# Side-chain changes in a minibinder against an antibiotic biosynthesis monooxygenase family protein

Target sequence: MKRRMKRARSKTPGRPASRHSVKQNGDKTMYVAMNRFLVKKGFEEAFESIWANRESKLTDMDGFLHFDLLKGDETEDGYVLYASHAIWRDEDSFTGWTKSAQFRESHARVKPTVEYKGRPNLELFTAVEGLSIKNWDA

Starting binder sequence: NSKLWLIFVKIIISAGGGSIAEVFQAVVEYAEENGLSDDDFEELLDLLEDFYDDPDLARRLRRAARRRR

In silico complex, binder last:
Amino acid sequence: MKRRMKRARSKTPGRPASRHSVKQNGDKTMYVAMNRFLVKKGFEEAFESIWANRESKLTDMDGFLHFDLLKGDETEDGYVLYASHAIWRDEDSFTGWTKSAQFRESHARVKPTVEYKGRPNLELFTAVEGLSIKNWDA
Amino acid sequence: NSKLWLIFVKIIISAGGGSIAEVFQAVVEYAEENGLSDDDFEELLDLLEDFYDDPDLARRLRRAARRRR
């Protein structure tokens, strides 16, 4: 169903600016997705390969800002902690990605066998207004 | 329902690299472990069918699971 138009359009985007035209609407609520994995020792290379070649698919997504796959310590019972860490401009950008063809294609394909302990736990965070420090141009 | 969508996304992220049957099983296990209502479980199955573009997927996988008994 063709969706009804967005709410009343602000005259701000694309309009020639006055001396005080800076707009900051979406950036104050950056959205962070983290997912943690306990990977059985010996499966690290297979696990890490799952994440290869995702950069081009993510950089095409509106509102995608940053991604890291983080590797942590080995547990006493023989697992390696990993975390995916993604930063989105806002919650709507993240949600748009989860509904995209890019998300479907990357997550519906067969992946190498990896042995895990437990299940990944997707954790989602909104940046606390006024407490973000950014240095992306450095 | 945005809550169920996020649950579905979590399942897809953790199990989406396996076979469709493995993803289906992950949905079933989640529903049992968390005591989802029948309505919520059916909604998760609808999301699964939409994700794989297969409107009869859940019915076929339920039938296959019963035969393995």
């Amino acid at each position: 169903m063709k969706r009804r138009m967005k709410r009343a359009r602000s005259k701000t985007p694309g309009r020639p600016a006055s001396r005080h035209s800076v707009k900051q609407n979406g950036d104050k609520t950056m959205y962070v997705a983290m997912n943690r994995f306990l990977v059985k020792k010996g499966f690290e290379e297979a696990f890490e390969s799952i994440w290869a070649n995702r950069e081009s698919k993510l950089t095409d997504m509106d509102g995608f800002l940053h991604f890291d796959l983080l590797k942590g310590d080995e547990t006493e019972d023989g697992y390696v902690l990993y975390a995916s860490h993604a930063i989105w401009r806002d919650e709507d950008s993240f949600t748009g990605w989860t509904k995209s063809a890019q998300f479907r294609e990357s997550h519906a394909r067969v992946k190498p066998t990896v042995e895990y302990k437990g299940r990944p736990n997707l954790e989602l965070f909104t940046a606390v207004e006024g407490l973000s420090i950014k240095n992306w141009d450095a | 329902n945005s809550k169920l969508w996020l649950i579905f996304v979590k399942i897809i992220i953790s199990a989406g690299g396996g076979s469709i049957a493995e993803v289906f099983q992950a949905v079933v296990e989640y529903a049992e472990e968390n005591g989802l209502s029948d309505d919520d479980f059916e909604e998760l199955l609808d999301l699964l069918e939409d994700f794989y573009d297969d409107p009869d997927l859940a019915r076929r996988l339920r039938r296959a699971a019963r035969r393995r008994r």

The target is an antibiotic biosynthesis monooxygenase family protein from uncultured Cohaesibacter sp., and the binder has 69 residues. In the starting design, binder helix 1 lies against target T98, K99, F103, H107, L122 and L124. Helix 2 forms salt bridges with target R119, and helix 3 meets target F103, R104 and A108.

All structures and binding changes described here are computed, with nothing measured in the laboratory. Each trial is made on, and compared with, the current lead, which is initially the starting design.

## The faces of helices 1 and 3

In trial 1, K10L is expected to hurt binding. Both lysine and leucine pack against target L122 from this helix 1 position, so the contacts do not explain the loss. The lead keeps K10.

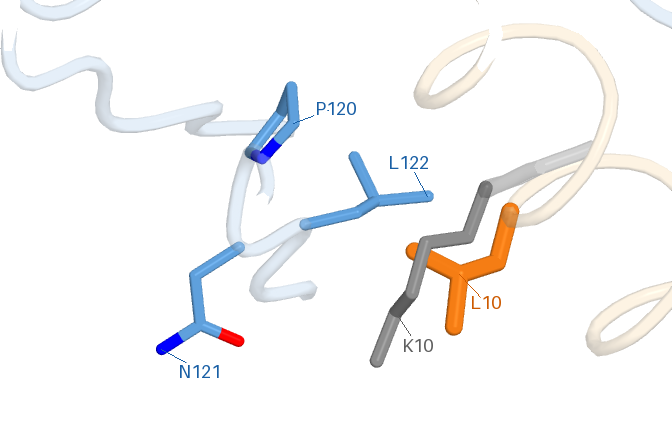
K10L beside target P120, N121 and L122, with the old side chain gray, the new one orange and target residues blue. The close-ups each come from a single predicted structure, whose polar contacts are dashed; the discussion ignores those that don't recur across predictions.

Trial 2 combines W5E/D50Y/Y52R, which is expected to hurt badly. In the lead, W5 hydrogen-bonds to target T98 and rests on T98 and K99, the D50 backbone bonds to target R104, and Y52 lies on target A108. The variant cannot be placed reliably on the target. Removing aromatic surface from both helices may be responsible, but the changes cannot be separated.

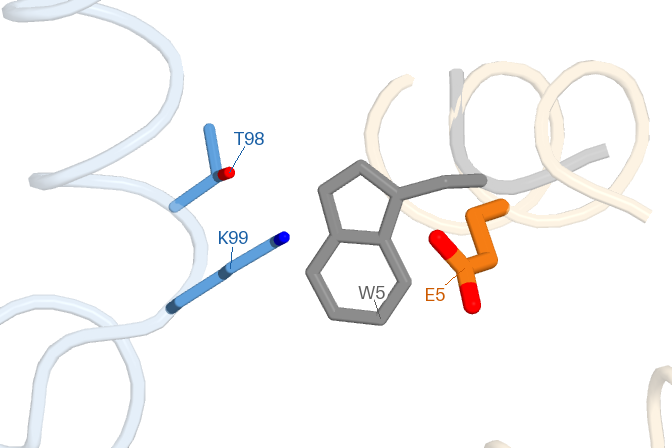
W5E with target T98 and K99.

S2E/I12V/G16I, in trial 3, is expected to make little difference. E2 only grazes target K99, and V12 retains the isoleucine's contacts with target F103 and H107. In the loop after helix 1, I16 reaches target F37, I50 and W51, where glycine merely brushed K111. The added hydrophobic contact brings no net gain in this combination, and the lead is unchanged.

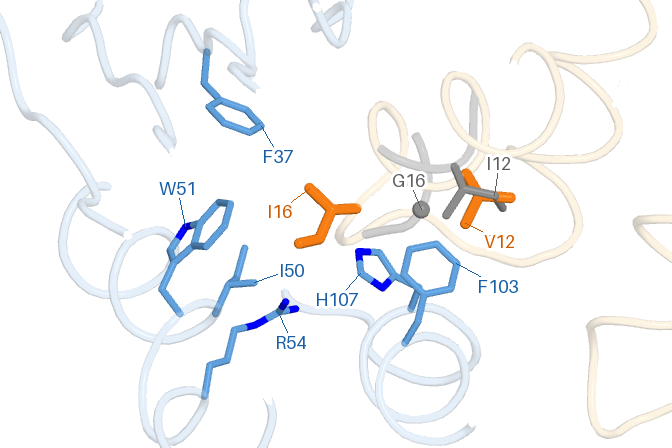
G16I and I12V with target F37, I50, W51, R54, F103 and H107, the old binder superimposed on the new pose.

For trial 4, F51T is expected to hurt. The phenylalanine on helix 3 spans target F103, R104 and A108, whereas threonine reaches only R104. The backbone hydrogen bonds from binder positions 50 and 51 to R104 also disappear, suggesting that the ring helps seat this stretch of the binder.

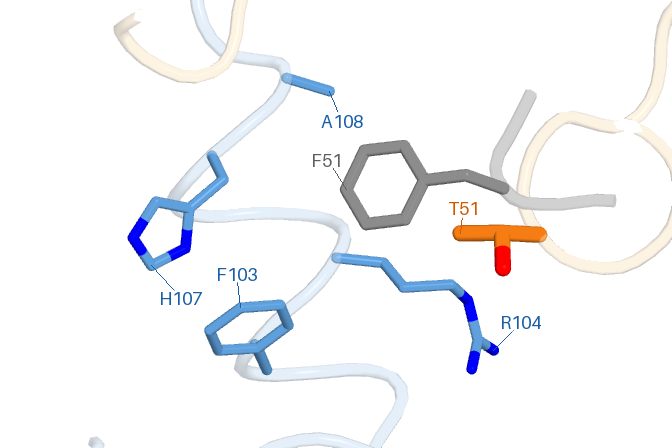
F51T with target F103, R104, H107 and A108.

A large loss is expected from V9M/E29D/D50E in trial 5. The lead packs V9 on target T98, pairs E29 with target R119 and bonds the D50 backbone to target R104. The variant has no dependable binding mode. Methionine might crowd helix 1, or aspartate might fall short of the arginine, but neither possibility is tested alone.

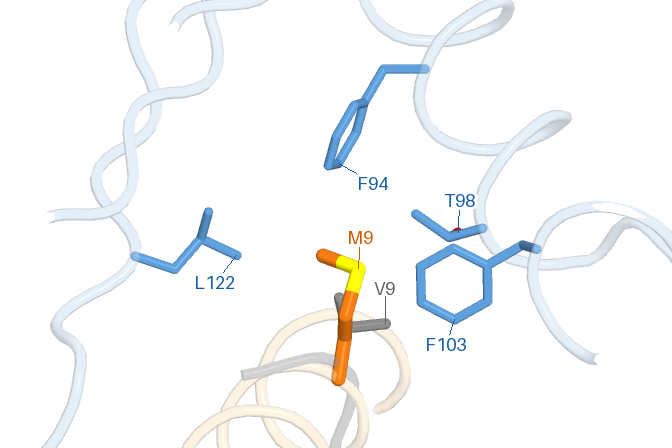
V9M with target F94, T98, F103 and L122.

Trial 6 makes I12T, which is expected to hurt. Isoleucine packs against the rings of target F103 and H107, while threonine keeps only a glancing contact with F103. A smaller, more polar side chain probably covers this aromatic surface poorly.

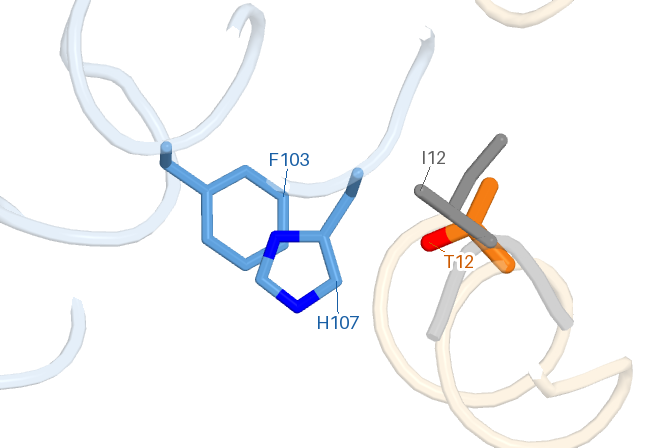
I12T with target F103 and H107.

D50Q, in trial 7, is expected to be roughly neutral. Glutamine makes no consistent target contact, and the backbone hydrogen bond to target R104 is gone. That bond therefore seems dispensable in this design. The starting design remains the current lead.

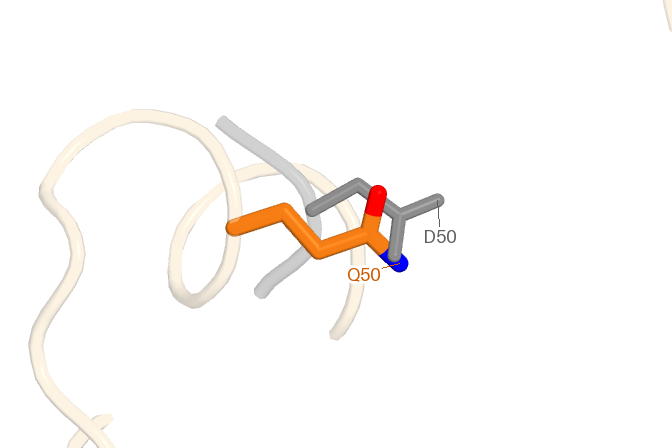
D50Q, with no target residue near enough to be drawn.

## Helix 1 and the loop that follows it

In trial 8, S14E/G16D/E22L is expected to help. The original residues make little or no target contact. E14, near the end of helix 1, now forms a salt bridge with target R119, packs along P120, N121 and L122, and hydrogen-bonds to the L122 backbone. D16 pairs with target R54 and both packs on and hydrogen-bonds to H107. L22, on helix 2, lies against target R119 and P120.

The binder also shifts, gaining a hydrogen bond from the I13 backbone to target N35 and losing the packing of L6 on target L124. Acidic groups plausibly suit these arginine-bearing parts of the site, although the gain belongs to the three changes together. This design becomes the current lead.

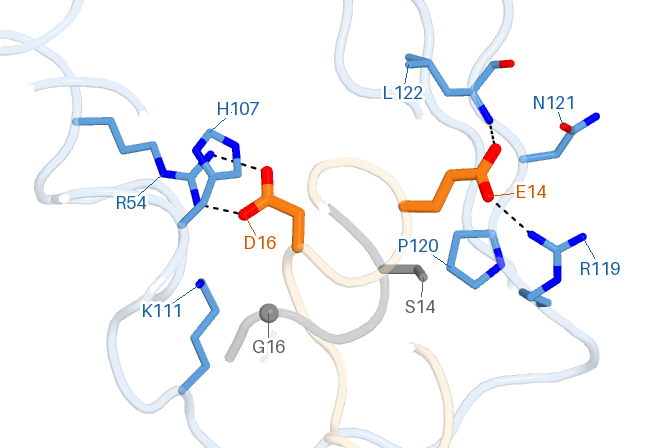
S14E and G16D with target R54, H107, K111, R119, P120, N121 and L122.

Trial 9 tests I12V alone, and it is expected to hurt. Valine still meets target F103 and H107, but binder E14 and L22 lose their salt bridge and packing, respectively, with target R119. The shorter side chain may let the helix settle differently. Its apparent tolerance in trial 3 could reflect the accompanying changes or the earlier pose.

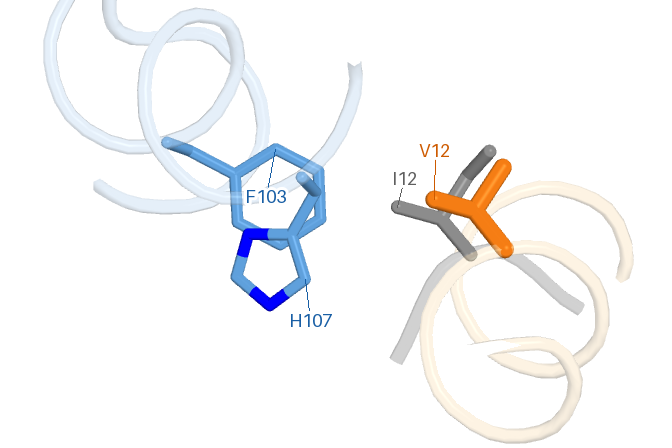
I12V with target F103 and H107.

K10E/G17K/F51M, in trial 10, is expected to hurt severely. In the lead, K10 packs on target L122, the G17 backbone bonds to target Y116, and F51 covers target F103, R104, H107 and A108. No credible complex is obtained. Earlier replacements at positions 10 and 51 were each unfavorable, and lysine may also restrict the loop at position 17, so several causes are possible.

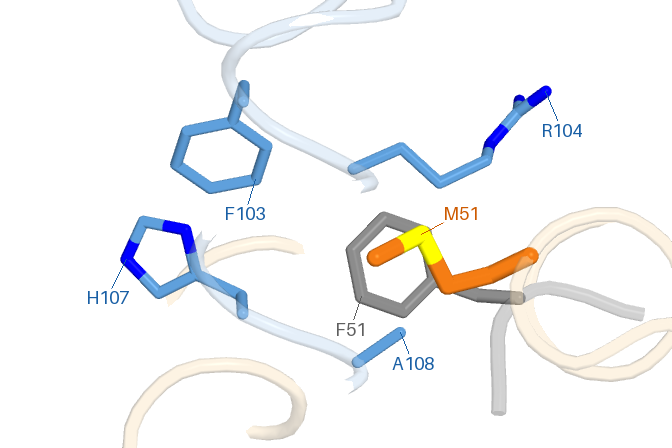
F51M with target F103, R104, H107 and A108.

With I13M/Y30V, trial 11 is expected to help. M13 preserves the backbone hydrogen bond to target N35 and the packing on F94, F103 and L122, while giving up W97. V30, on helix 2, skims target R119, where tyrosine skimmed R119 and N121. New hydrogen bonds link binder K10 to the target L122 backbone, the D16 backbone to target Y116, and the G17 backbone to that of target V114.

Flexible methionine may let the helix and loop seat better, but its effect is not separated from that of V30. Both changes are carried forward.

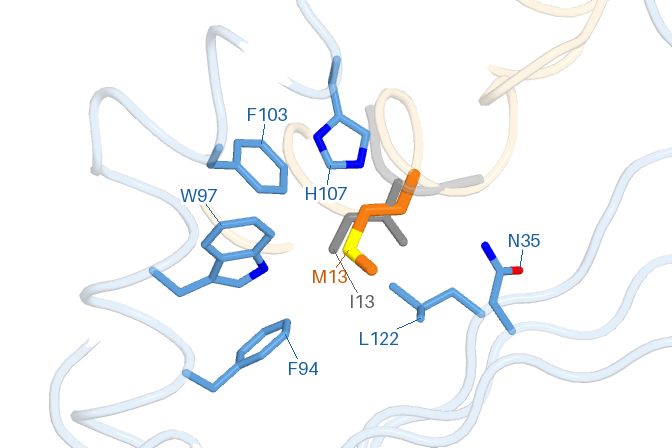
I13M with target N35, F94, W97, F103, H107 and L122.

In trial 12, V9N is expected to hurt greatly. Valine packs on target F94 and T98, and with asparagine the binder has no reliable placement. A polar amide is probably costly to bury against this largely nonpolar patch.

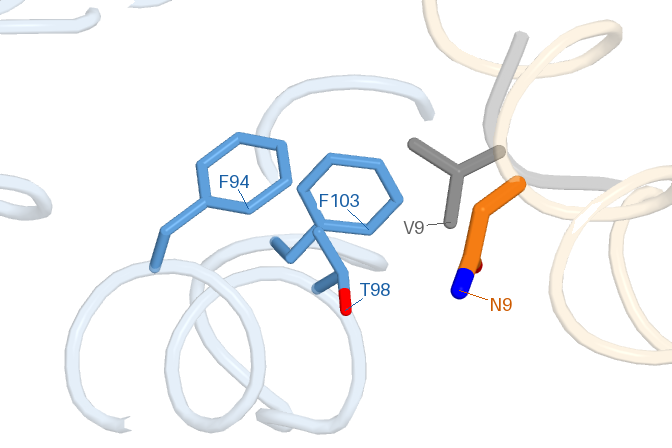
V9N with target F94, T98 and F103.

Trial 13, A15S/S19K, is also expected to hurt markedly. Neither residue at position 15 makes steady target contact. In the loop, S19 packs on target P112, whereas K19 only brushes T113 and V114. Binder M13 gains contact with target W97, but the loop's backbone bonds to target Y116 and V114 are lost, as is L22 packing on target R119. The pair appears to disturb the fit of the loop.

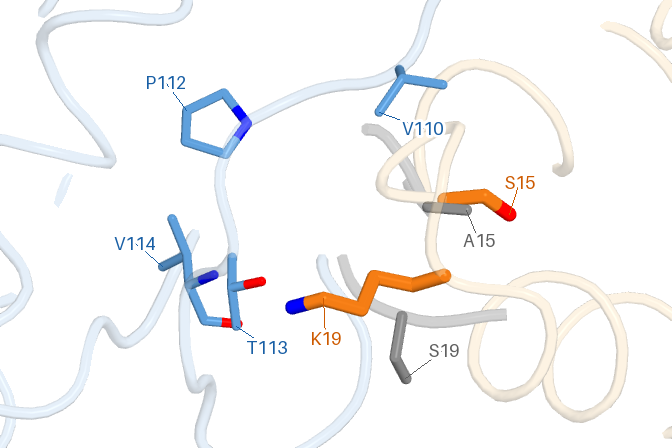
S19K and A15S with target V110, P112, T113 and V114.

For V9Q/K10V in trial 14, the expected harm is large. The changes replace the valine that sits on target F94 and T98 and the lysine that bonds to the target L122 backbone, leaving no trustworthy pose. Removing the positive charge near target R119 evidently does not compensate. The result agrees with trial 12 on amides at position 9, though K10V may contribute.

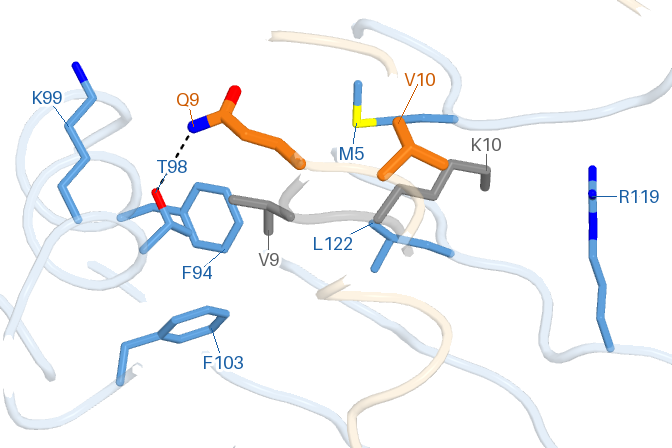
V9Q and K10V with target residues including F94, T98, F103, R119 and L122.

D16G/G18S, in trial 15, is expected to hurt. G16 makes a backbone hydrogen bond to target K111 but lacks the aspartate's salt bridge to R54, packing on H107 and backbone bond to Y116. S18 loses the glycine's light contacts with the target loop. Binder G17 also releases target V114, and L22 leaves target Y116 and R119. The aspartate may anchor the loop, although the serine could share responsibility.

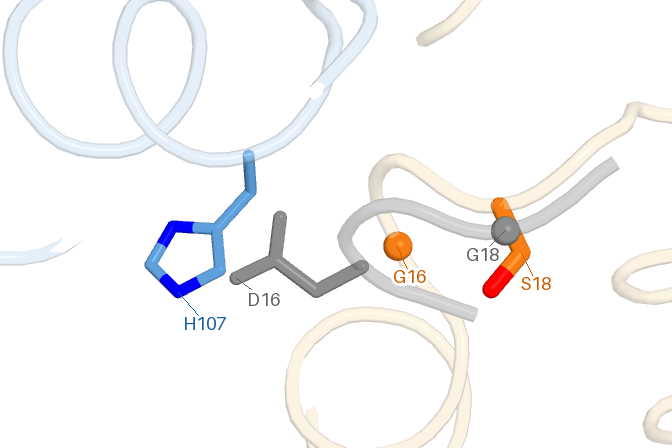
D16G and G18S with target H107, the old binder superimposed on the new pose.

## The flanking helices and the edges of the site

In trial 16, A26Y/F51I is expected to hurt. Y26, on helix 2, packs on target R119 and P120, where alanine had only slight contact with R119, but binder L22 loses its hold on that arginine. I51 retains target F103 and R104 while losing H107, A108 and the backbone bond to R104. As with threonine, a branched side chain seems an incomplete substitute for the ring, though Y26 is a possible cause too.

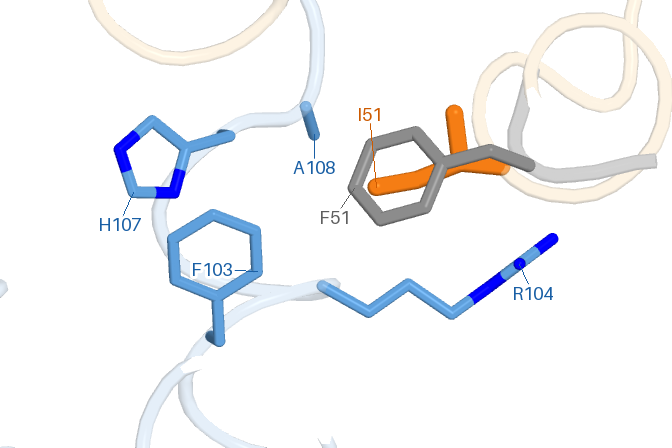
F51I with target F103, R104, H107 and A108.

Y52E, in trial 17, is expected to help. The tyrosine on helix 3 rests on target A108 and V110, whereas glutamate packs against target R109 and forms a salt bridge with it. The backbones of binder A15 and G18 also gain hydrogen bonds to R109. Glutamate may hold the arginine where the binder loop can engage it. This design becomes the current lead.

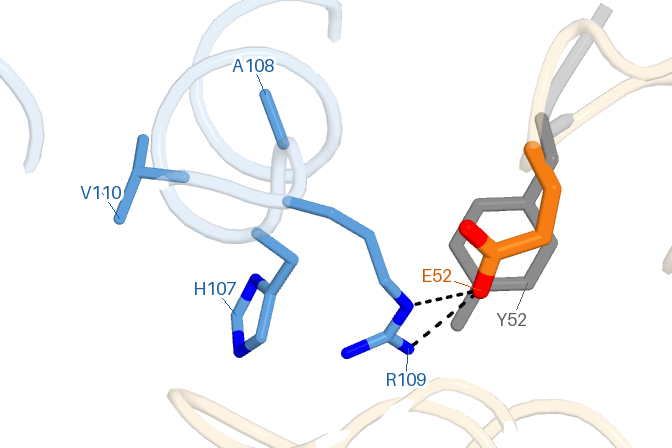
Y52E with target H107, A108, R109 and V110.

Trial 18 introduces L6Y/V23S, which is expected to hurt substantially. Y6 packs more fully than leucine on target L124, while S23 loses the valine's slight contact with target R109. Binder D16 gains a hydrogen bond to target H107, and E33 a salt bridge to target R119. However, the backbone bonds from binder A15, D16 and G17 to target R109, Y116 and V114 disappear, which may outweigh those gains.

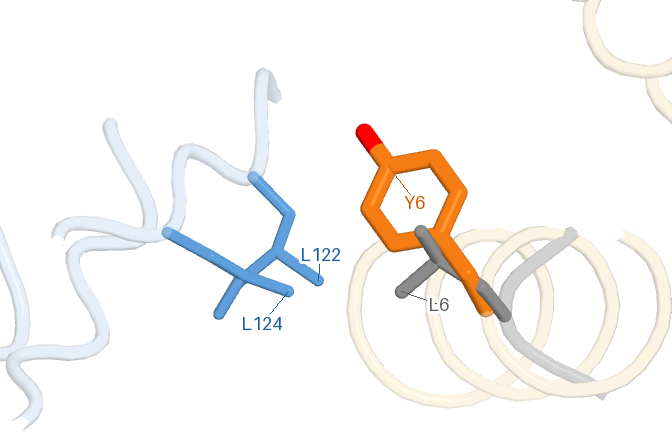
L6Y with target L122 and L124.

In trial 19, E14K/Q25M/A26K is expected to hurt sharply. K14 just grazes target P120, abandoning the glutamate's salt bridge to R119 and its contacts along the neighboring strand. M25, like the glutamine, only skims target R119, and K26 loses the packing that alanine makes there in the lead. Hydrogen bonds from binder K10, A15 and D16 are also lost. Repulsion between the new lysines and the arginine is a plausible explanation.

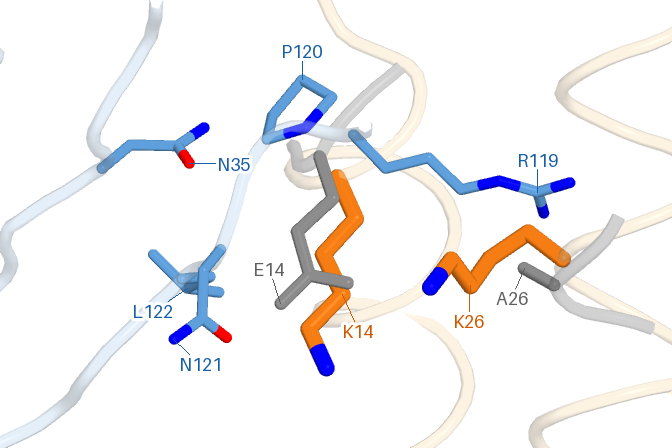
E14K and A26K with target N35, R119, P120, N121 and L122.

## The resulting interface

The best design overall is that of trial 17, carrying I13M/S14E/G16D/E22L/Y30V/Y52E. Its modelled interface is confident, and it is predicted to bind far better than the starting design.

Final binder sequence: NSKLWLIFVKIIMEADGGSIALVFQAVVEVAEENGLSDDDFEELLDLLEDFEDDPDLARRLRRAARRRR

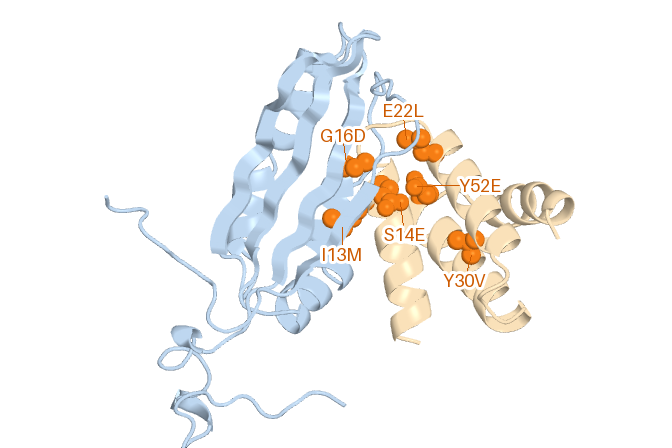
The final complex, with the target pale blue, the binder pale orange and side chains that differ from the start as orange spheres.

The predictions favor a hydrophobic center over target F94, T98, F103, H107 and L122. The binder supplies it with valine at position 9, isoleucine at 12, methionine at 13 and phenylalanine at 51. W5 extends this face to target T98 and K99, and K10 bonds to the target L122 backbone.

Around that center, the predictions favor acidic side chains facing the target's arginines: E14 and E29 toward R119, D16 toward R54, and E52 toward R109. Of these, only E52 is supported by a single change. Binder L22 and A26 add nonpolar packing on target R119. D50 pairs with target R104 in the final model, although it was replaceable in the starting design.

The favored binder also keeps small residues at positions 15 and 17 to 19, where backbone hydrogen bonds from A15 through G18 engage target R109, V114 and Y116. The predictions argue against amides at position 9, smaller side chains at 12, leucine at 10, loss of the ring at 51 and added positive charge near target R119. Extra packing at the periphery brings no expected benefit in the combinations where the loop's hydrogen bonds are lost.